Reshaping a nanobody against an excisionase

The starting design is a nanobody of 118 residues with no well-defined place on its target, the DNA-binding excisionase (Xis) from Actinomycetota. All structures and binding effects described here are computed predictions, not experimental findings.

Target sequence: MPGPRFLTLPDVADTLNVSLSQVKALVRSGELPGIKLGGRGVWRVEATELEAYIQRMYARTRESLHQGEEPR

Starting nanobody: EVQLQESGGGLVQAGGSLRLSCAASGSISNYLQRGWYRQAPGKQREVVAVIFGFGDTLYVDSVKGRFTISRDNAKNTVYLQMNSLKPEDTAVYYCNVESLLPSGRDEWGKGTLVTVSS

Co-folded model of the target and the binder:
Amino acid sequence: MPGPRFLTLPDVADTLNVSLSQVKALVRSGELPGIKLGGRGVWRVEATELEAYIQRMYARTRESLHQGEEPR
Amino acid sequence: EVQLQESGGGLVQAGGSLRLSCAASGSISNYLQRGWYRQAPGKQREVVAVIFGFGDTLYVDSVKGRFTISRDNAKNTVYLQMNSLKPEDTAVYYCNVESLLPSGRDEWGKGTLVTVSS
Repeated sequence: MPGPRFLTLPDVADTLNVSLSQVKALVRSGELPGIKLGGRGVWRVEATELEAYIQRMYARTRESLHQGEEPR
Repeated sequence: EVQLQESGGGLVQAGGSLRLSCAASGSISNYLQRGWYRQAPGKQREVVAVIFGFGDTLYVDSVKGRFTISRDNAKNTVYLQMNSLKPEDTAVYYCNVESLLPSGRDEWGKGTLVTVSS
């Protein structure tokens, strides 16, 4: 993946096109795994984790789009 | 919380086109995903098209190549361009926004009726 291996939370917000406060909520909840630099309050997100999160959202959405094709 | 209002529905002949709009009362940047759903009489509501905050789009197979979802972030508006309409596209069309978090609340519009006559 081109670009930095670790992203700041503002970088993540720009990538997802959502508010920074929502990115903070995603990281704190564990929905988007992050790491703290120095153990205190500076979050980073590995680029591969952001990609994995995006792929999970695609998978969830595709399941909804095909809901009527599967047995209940 | 954000309120959504659809417009652009109506009666159209098969093969025709309509453009639906969904205006939000405020910023939708707290929602990862925007979508159009439809509900035909006697059927369950189904997802038609989705656009993510990051711009990528997904469509149900029956509308691929005919419908286009788009957005204007400055206006907090989502659009659905519907071309080559068929009678089976007749439904009430709803827009929604979906929360980033599983515990978050989704928001729905009240719907706009699209009737495609043969």

Residues are numbered sequentially along each chain, without an antibody numbering scheme. Every swap is in the binder, and each mutant is compared with the working design, the best so far.

Here is what S29->G + L101->Y does to the binder: it lowers predicted affinity. CDR1 gains a flexible glycine and CDR3 a bulky aromatic ring. Neither version docks convincingly, so contacts cannot explain the loss, and the starting design stays.

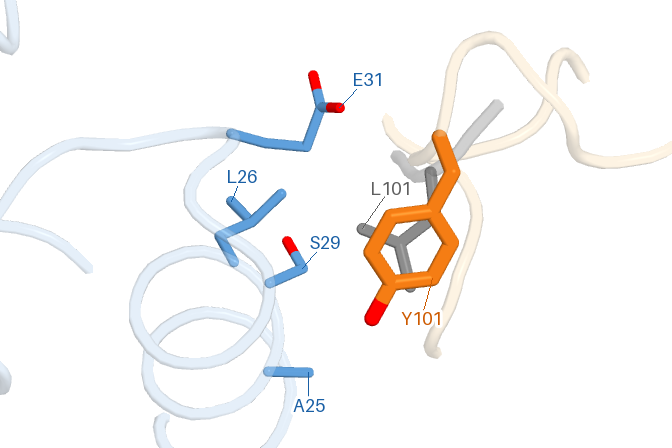
L101->Y near target A25, L26, S29 and E31, with the old side chain gray, the new one orange and the target blue. Only one of the repeated predictions is pictured each time, with dashes for its possible hydrogen bonds; the text goes by what most predictions agree on, which may be fewer bonds.

The expected effect of P102->A on affinity is essentially none. Unlike proline, alanine has a backbone NH to donate, and this CDR3 position now makes a backbone hydrogen bond to target E31. With no overall gain, the swap is set aside.

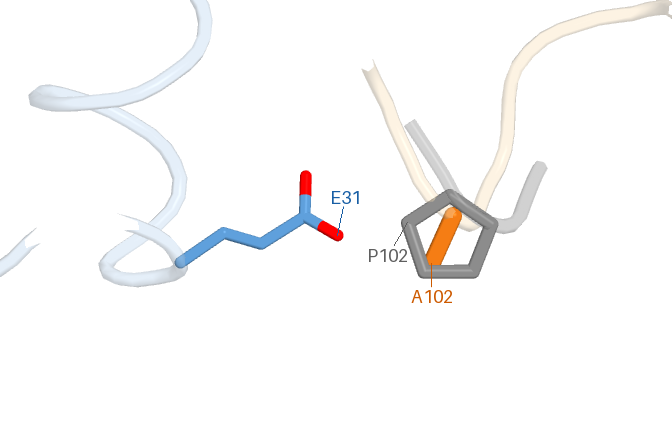
P102->A beside target E31.

The binder is next changed by F54->Y, and predicted binding is impaired. The swap adds a hydroxyl to a CDR2 ring, but the pose is too uncertain to show why that hurts. Binder F54 stays.

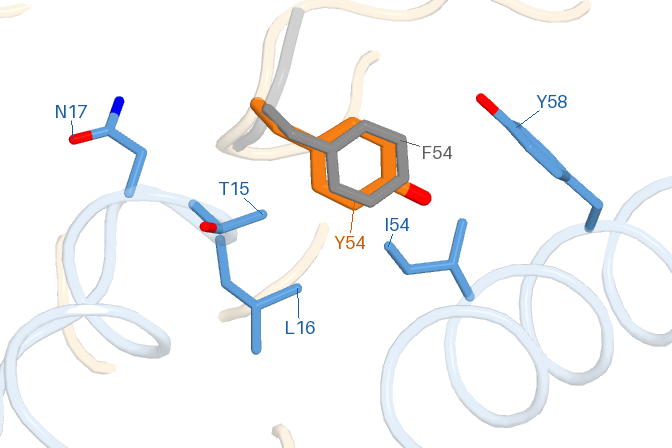
F54->Y with target T15, L16, N17, I54 and Y58.

For F52->H + E98->T, the predicted call is worse. A CDR2 ring becomes more polar and CDR3 loses a negative charge. The binder still finds no reliable position, so the cause is unclear, and both swaps are dropped.

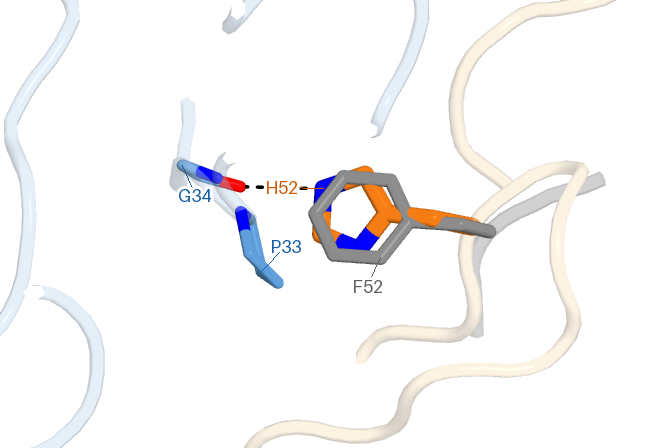
F52->H near target P33 and G34, with the old binder laid onto the new pose.

When G53->S + L100->I is introduced, the modelled complex is tighter. A defined pose now appears. In CDR2, binder S53 hydrogen-bonds to the backbone of target L16, and its own backbone bonds to target N17. In CDR3, binder I100 nestles against target V18, Q22 and L26. A small polar anchor and a branched hydrophobic one plausibly suit these sites, though their contributions cannot be separated. This becomes the working design.

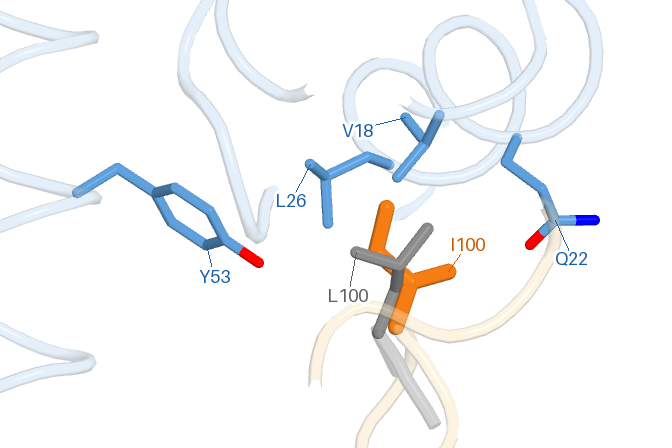
L100->I among target V18, Q22, L26 and Y53.

The predicted change in binding for F54->D + D56->E is a large decrease. In CDR2, binder F54 had rested against target L16 and M57, while binder D56 touched and hydrogen-bonded to target Y58. The mutant has no dependable pose. Putting a charge against hydrophobic side chains is a likely cost, and neither swap is kept.

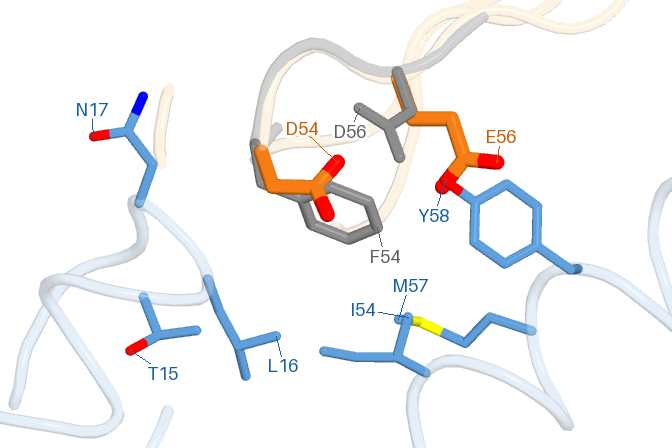
F54->D + D56->E laid onto the earlier pose, near target L16, M57 and Y58.

Y31->I + Q33->Y lowers predicted affinity. In CDR1, binder Y31 had only grazed target V18, and binder Q33 had hydrogen-bonded to target T61. The pose becomes uncertain, leaving it unclear which swap is responsible. The working design stands.

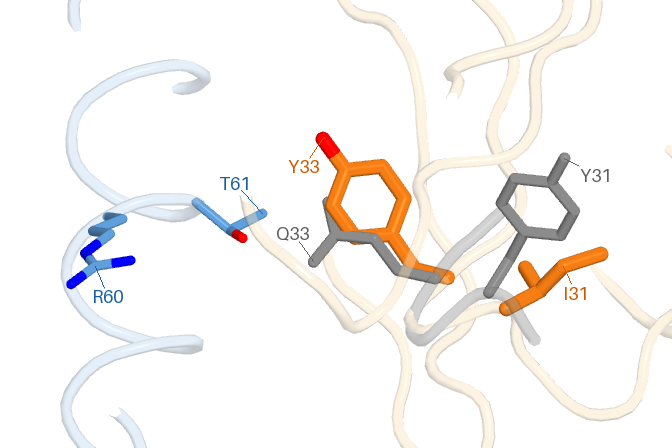
Y31->I + Q33->Y, with target R60 and T61 drawn.

The expected effect of S53->T + I100->K is detrimental. Both recently added anchors change, and the defined pose goes with them. Threonine may crowd the serine's hydrogen bonds at target L16 and N17, while lysine brings a charge toward the hydrophobic target V18 and L26. Both are discarded.

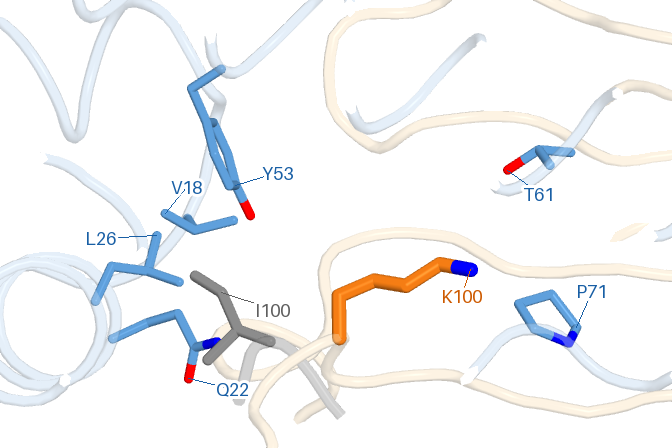
I100->K with target V18, Q22, L26 and Y53.

Changing the binder by L58->M enhances predicted binding. Old and new CDR2 side chains both lie along target Y58, T61, R62 and L65, and binder V60 now also meets target L65. The longer, more flexible methionine probably fits this helical face better. It joins the working design.

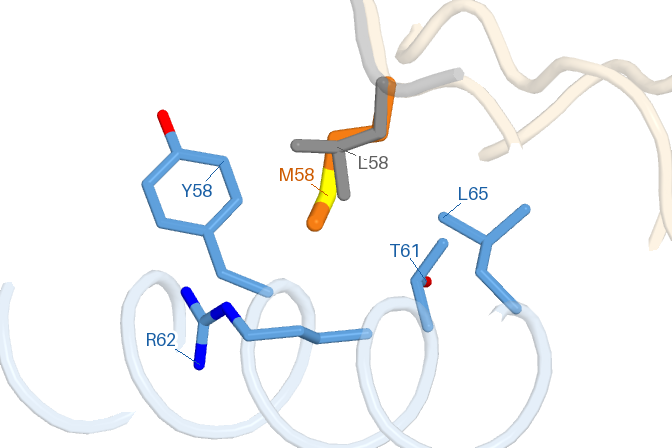
L58->M against target Y58, T61, R62 and L65.

For S53->L + P102->F, the predicted call is much worse. Leucine cannot make the side-chain hydrogen bond from binder S53 to target L16, and phenylalanine adds bulk where binder P102 leaned on target E31. Either could explain why the binder no longer settles into place. Neither is retained.

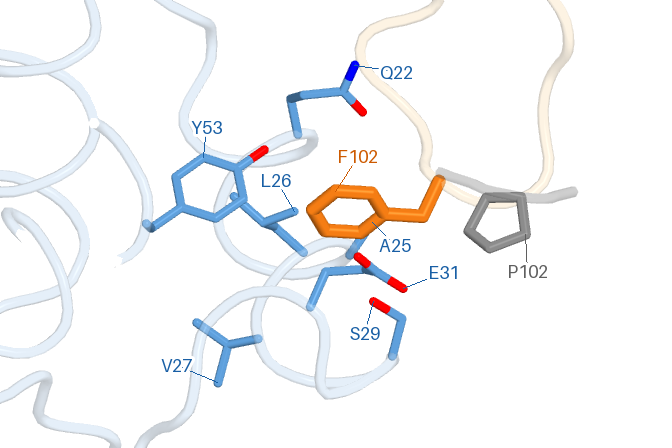
P102->F laid onto the earlier pose, near target A25, L26, S29 and E31.

With Q33->L + D56->I, the modelled complex is tighter. Binder residue 33 only brushes target T61, before and after. Binder I56 gives up the aspartate's hydrogen bond to target Y58 but stays against that residue, and binder F54 loses touch with target M57. The contacts do not explain the gain, although shedding a charge beside an aromatic ring may help. Both swaps carry forward.

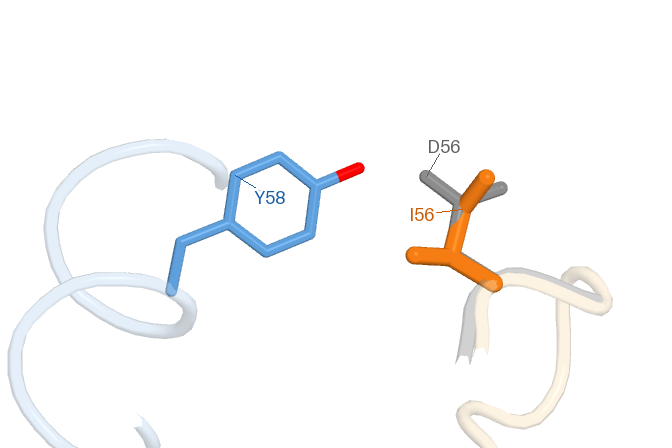
D56->I beside target Y58.

The predicted change in binding for I56->K + P102->A is an increase. Binder K56 still lies against target Y58, as lysine's long hydrocarbon stem allows. Binder A102 replaces the proline's contact with target E31 by a backbone hydrogen bond, while binder F52 loses contact with target T61. The alanine was neutral alone in the starting design, so the gain may come from the lysine, the new context or both. This becomes the working design.

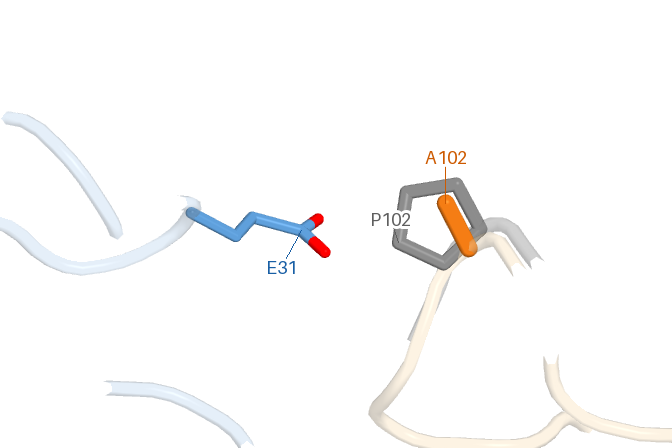
P102->A in this mutant, beside target E31.

F52->W + S53->E sharply lowers predicted affinity. Binder F52 had sat against target M57 and Y58, and binder S53 had bonded to target L16 and N17. With a larger ring and a long acidic side chain adjacent in CDR2, no reliable pose remains, perhaps through crowding. The pair is dropped.

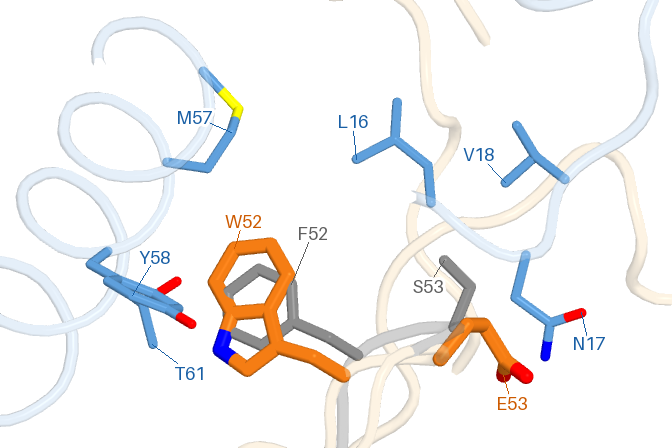
F52->W + S53->E with target L16, N17, V18, M57, Y58 and T61.

The expected effect of F52->W alone is detrimental. Tryptophan keeps target M57 and Y58 and reaches T61. Binder L32 shifts from target M57 to L16, and binder V60 touches target L65. More contact evidently need not mean a better fit, and binder F52 stays. The milder loss suggests that the glutamate added to the harm in the previous mutant.

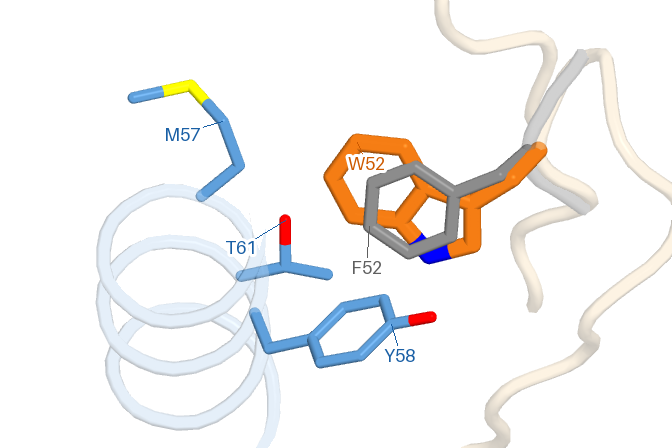
F52->W against target M57, Y58 and T61.

The binder is changed by F54->Y + I100->V, and predicted binding is severely impaired. Binder Y54 keeps the ring's contacts with target L16 and Y58 and adds a hydrogen bond to the latter. The shorter binder V100 holds target V18 and Q22 and gains a backbone bond to target Y53, but loses L26. The new bonds apparently cannot offset poorer hydrophobic fit, and since the tyrosine also hurt alone, the valine need not be solely responsible. Neither is kept.

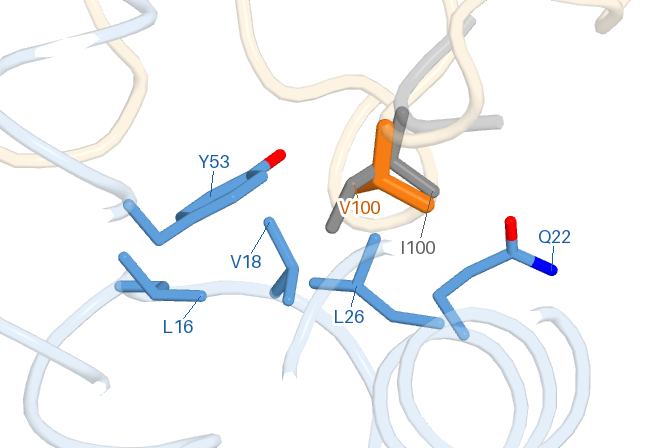
I100->V among target L16, V18, Q22, L26 and Y53.

For S29->I + L101->I, the predicted call is worse. The pose shifts. Binder residue 29 trades its backbone-to-backbone bond with target S19 for contact with target S21 and a backbone bond to Q22. Binder N30 loses target S19 and Q22, and binder residue 101 keeps target A25 but exchanges L26 for S29. New bonds elsewhere, from the backbones of binder Y31 and F54, seem insufficient to compensate. The working design stands.

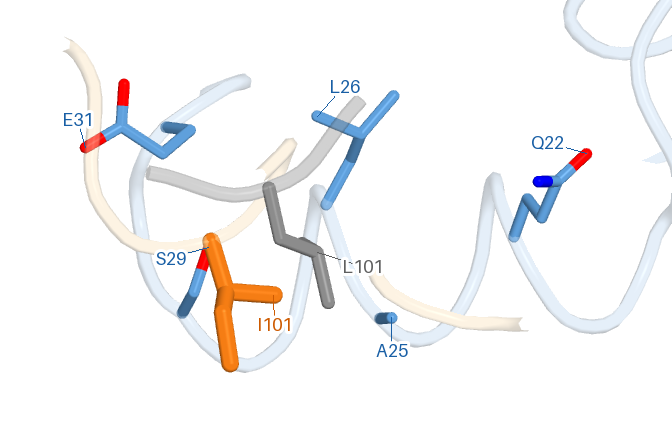
L101->I near target Q22, A25, L26, S29 and E31.

When Y31->F + L101->K is introduced, the modelled complex is weaker. Either ring at binder position 31 just skims target V18. Binder L101 had pressed against target A25 and L26, whereas lysine only grazes them and E31, and binder S29 loses its bond to target S19. That patch probably prefers a hydrophobic partner, despite the nearby acid. Both swaps are discarded.

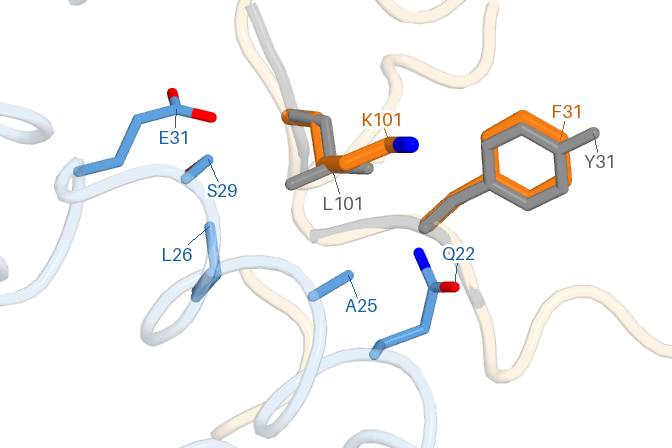
Y31->F + L101->K, with target Q22, A25, L26, S29 and E31 drawn.

The predicted change in binding for N30->L + S53->Q is a large decrease. In CDR1, binder N30 had bonded to target S19 and touched Q22, while leucine scarcely reaches target A25. Binder Q53 keeps the backbone bond to target N17 and touches V18, but loses the bond to L16. Binder S29 also switches from target S19 to Q22, and binder I100 leaves target V18. Disturbing two polar anchors plausibly explains the loss, and neither swap survives.

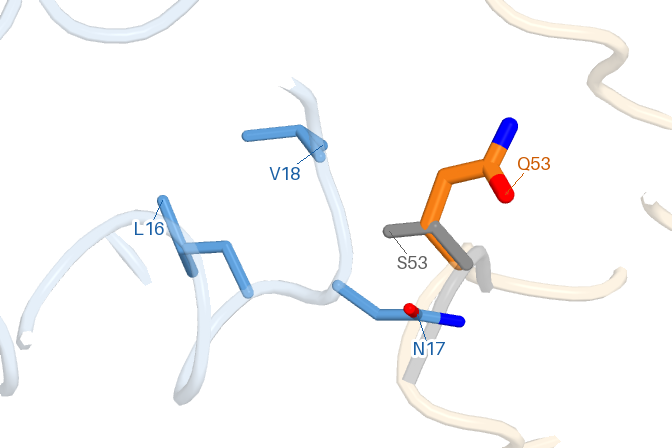
S53->Q beside target L16, N17 and V18.

F54->N greatly lowers predicted affinity. Asparagine hydrogen-bonds to target Y58 but gives up the ring's packing against target L16 and Y58, and a new contact between binder F52 and target T61 does not make up for it. This single swap suggests that the site needs nonpolar surface more than a hydrogen bond. Binder F54 stays.

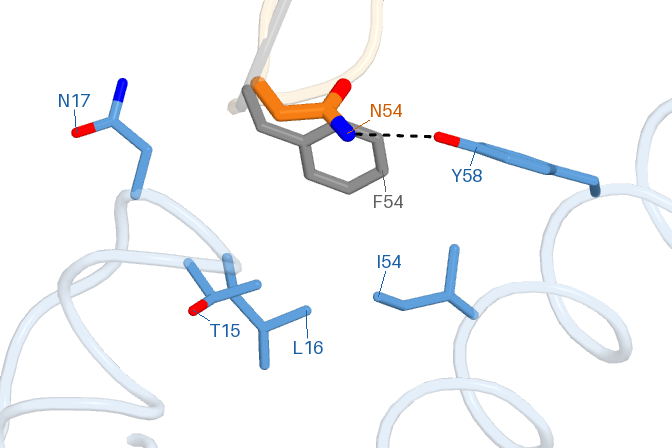
F54->N with target T15, L16, N17, I54 and Y58.

The best design overall is the one reached with I56->K + P102->A. It differs from the start by Q33->L + G53->S + D56->K + L58->M + L100->I + P102->A, has a confidently modelled interface, and is predicted to bind far better.

Final nanobody: EVQLQESGGGLVQAGGSLRLSCAASGSISNYLLRGWYRQAPGKQREVVAVIFSFGKTMYVDSVKGRFTISRDNAKNTVYLQMNSLKPEDTAVYYCNVESILASGRDEWGKGTLVTVSS

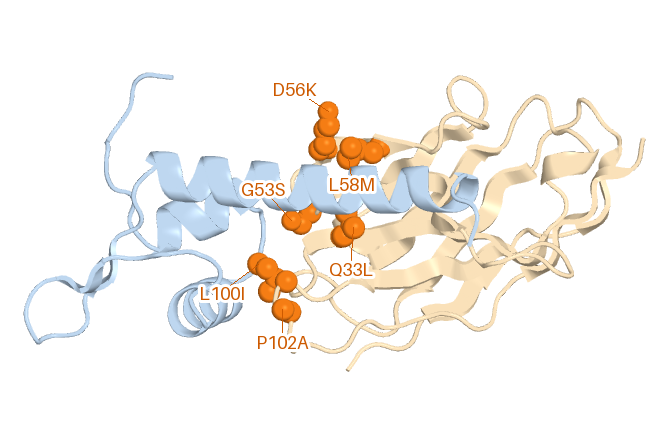
The whole final complex, with the target pale blue, the binder pale orange and side chains that differ from the start as orange spheres.

The predictions favor a binder that covers two largely hydrophobic surfaces of this target. The first takes in target L16 and the helix from M57 to L65. It favors phenylalanine at binder positions 52 and 54, flexible methionine at 58, and isoleucine or lysine against target Y58 at 56, supported by binder L32, V47 and V50. The second, around target V18, Q22, A25 and L26, favors isoleucine at binder position 100 and leucine at 101.

Small polar anchors complete the fit: binder S53 at target L16 and N17, binder S29 and N30 at target S19, and the backbone of binder A102 at target E31. The predictions discourage a larger ring at binder position 52, polar groups at 54, anything bigger than serine at 53, and lysine at 100 or 101, although the last two lessons rest on paired swaps. Above all, they discourage giving up hydrophobic packing to gain a hydrogen bond.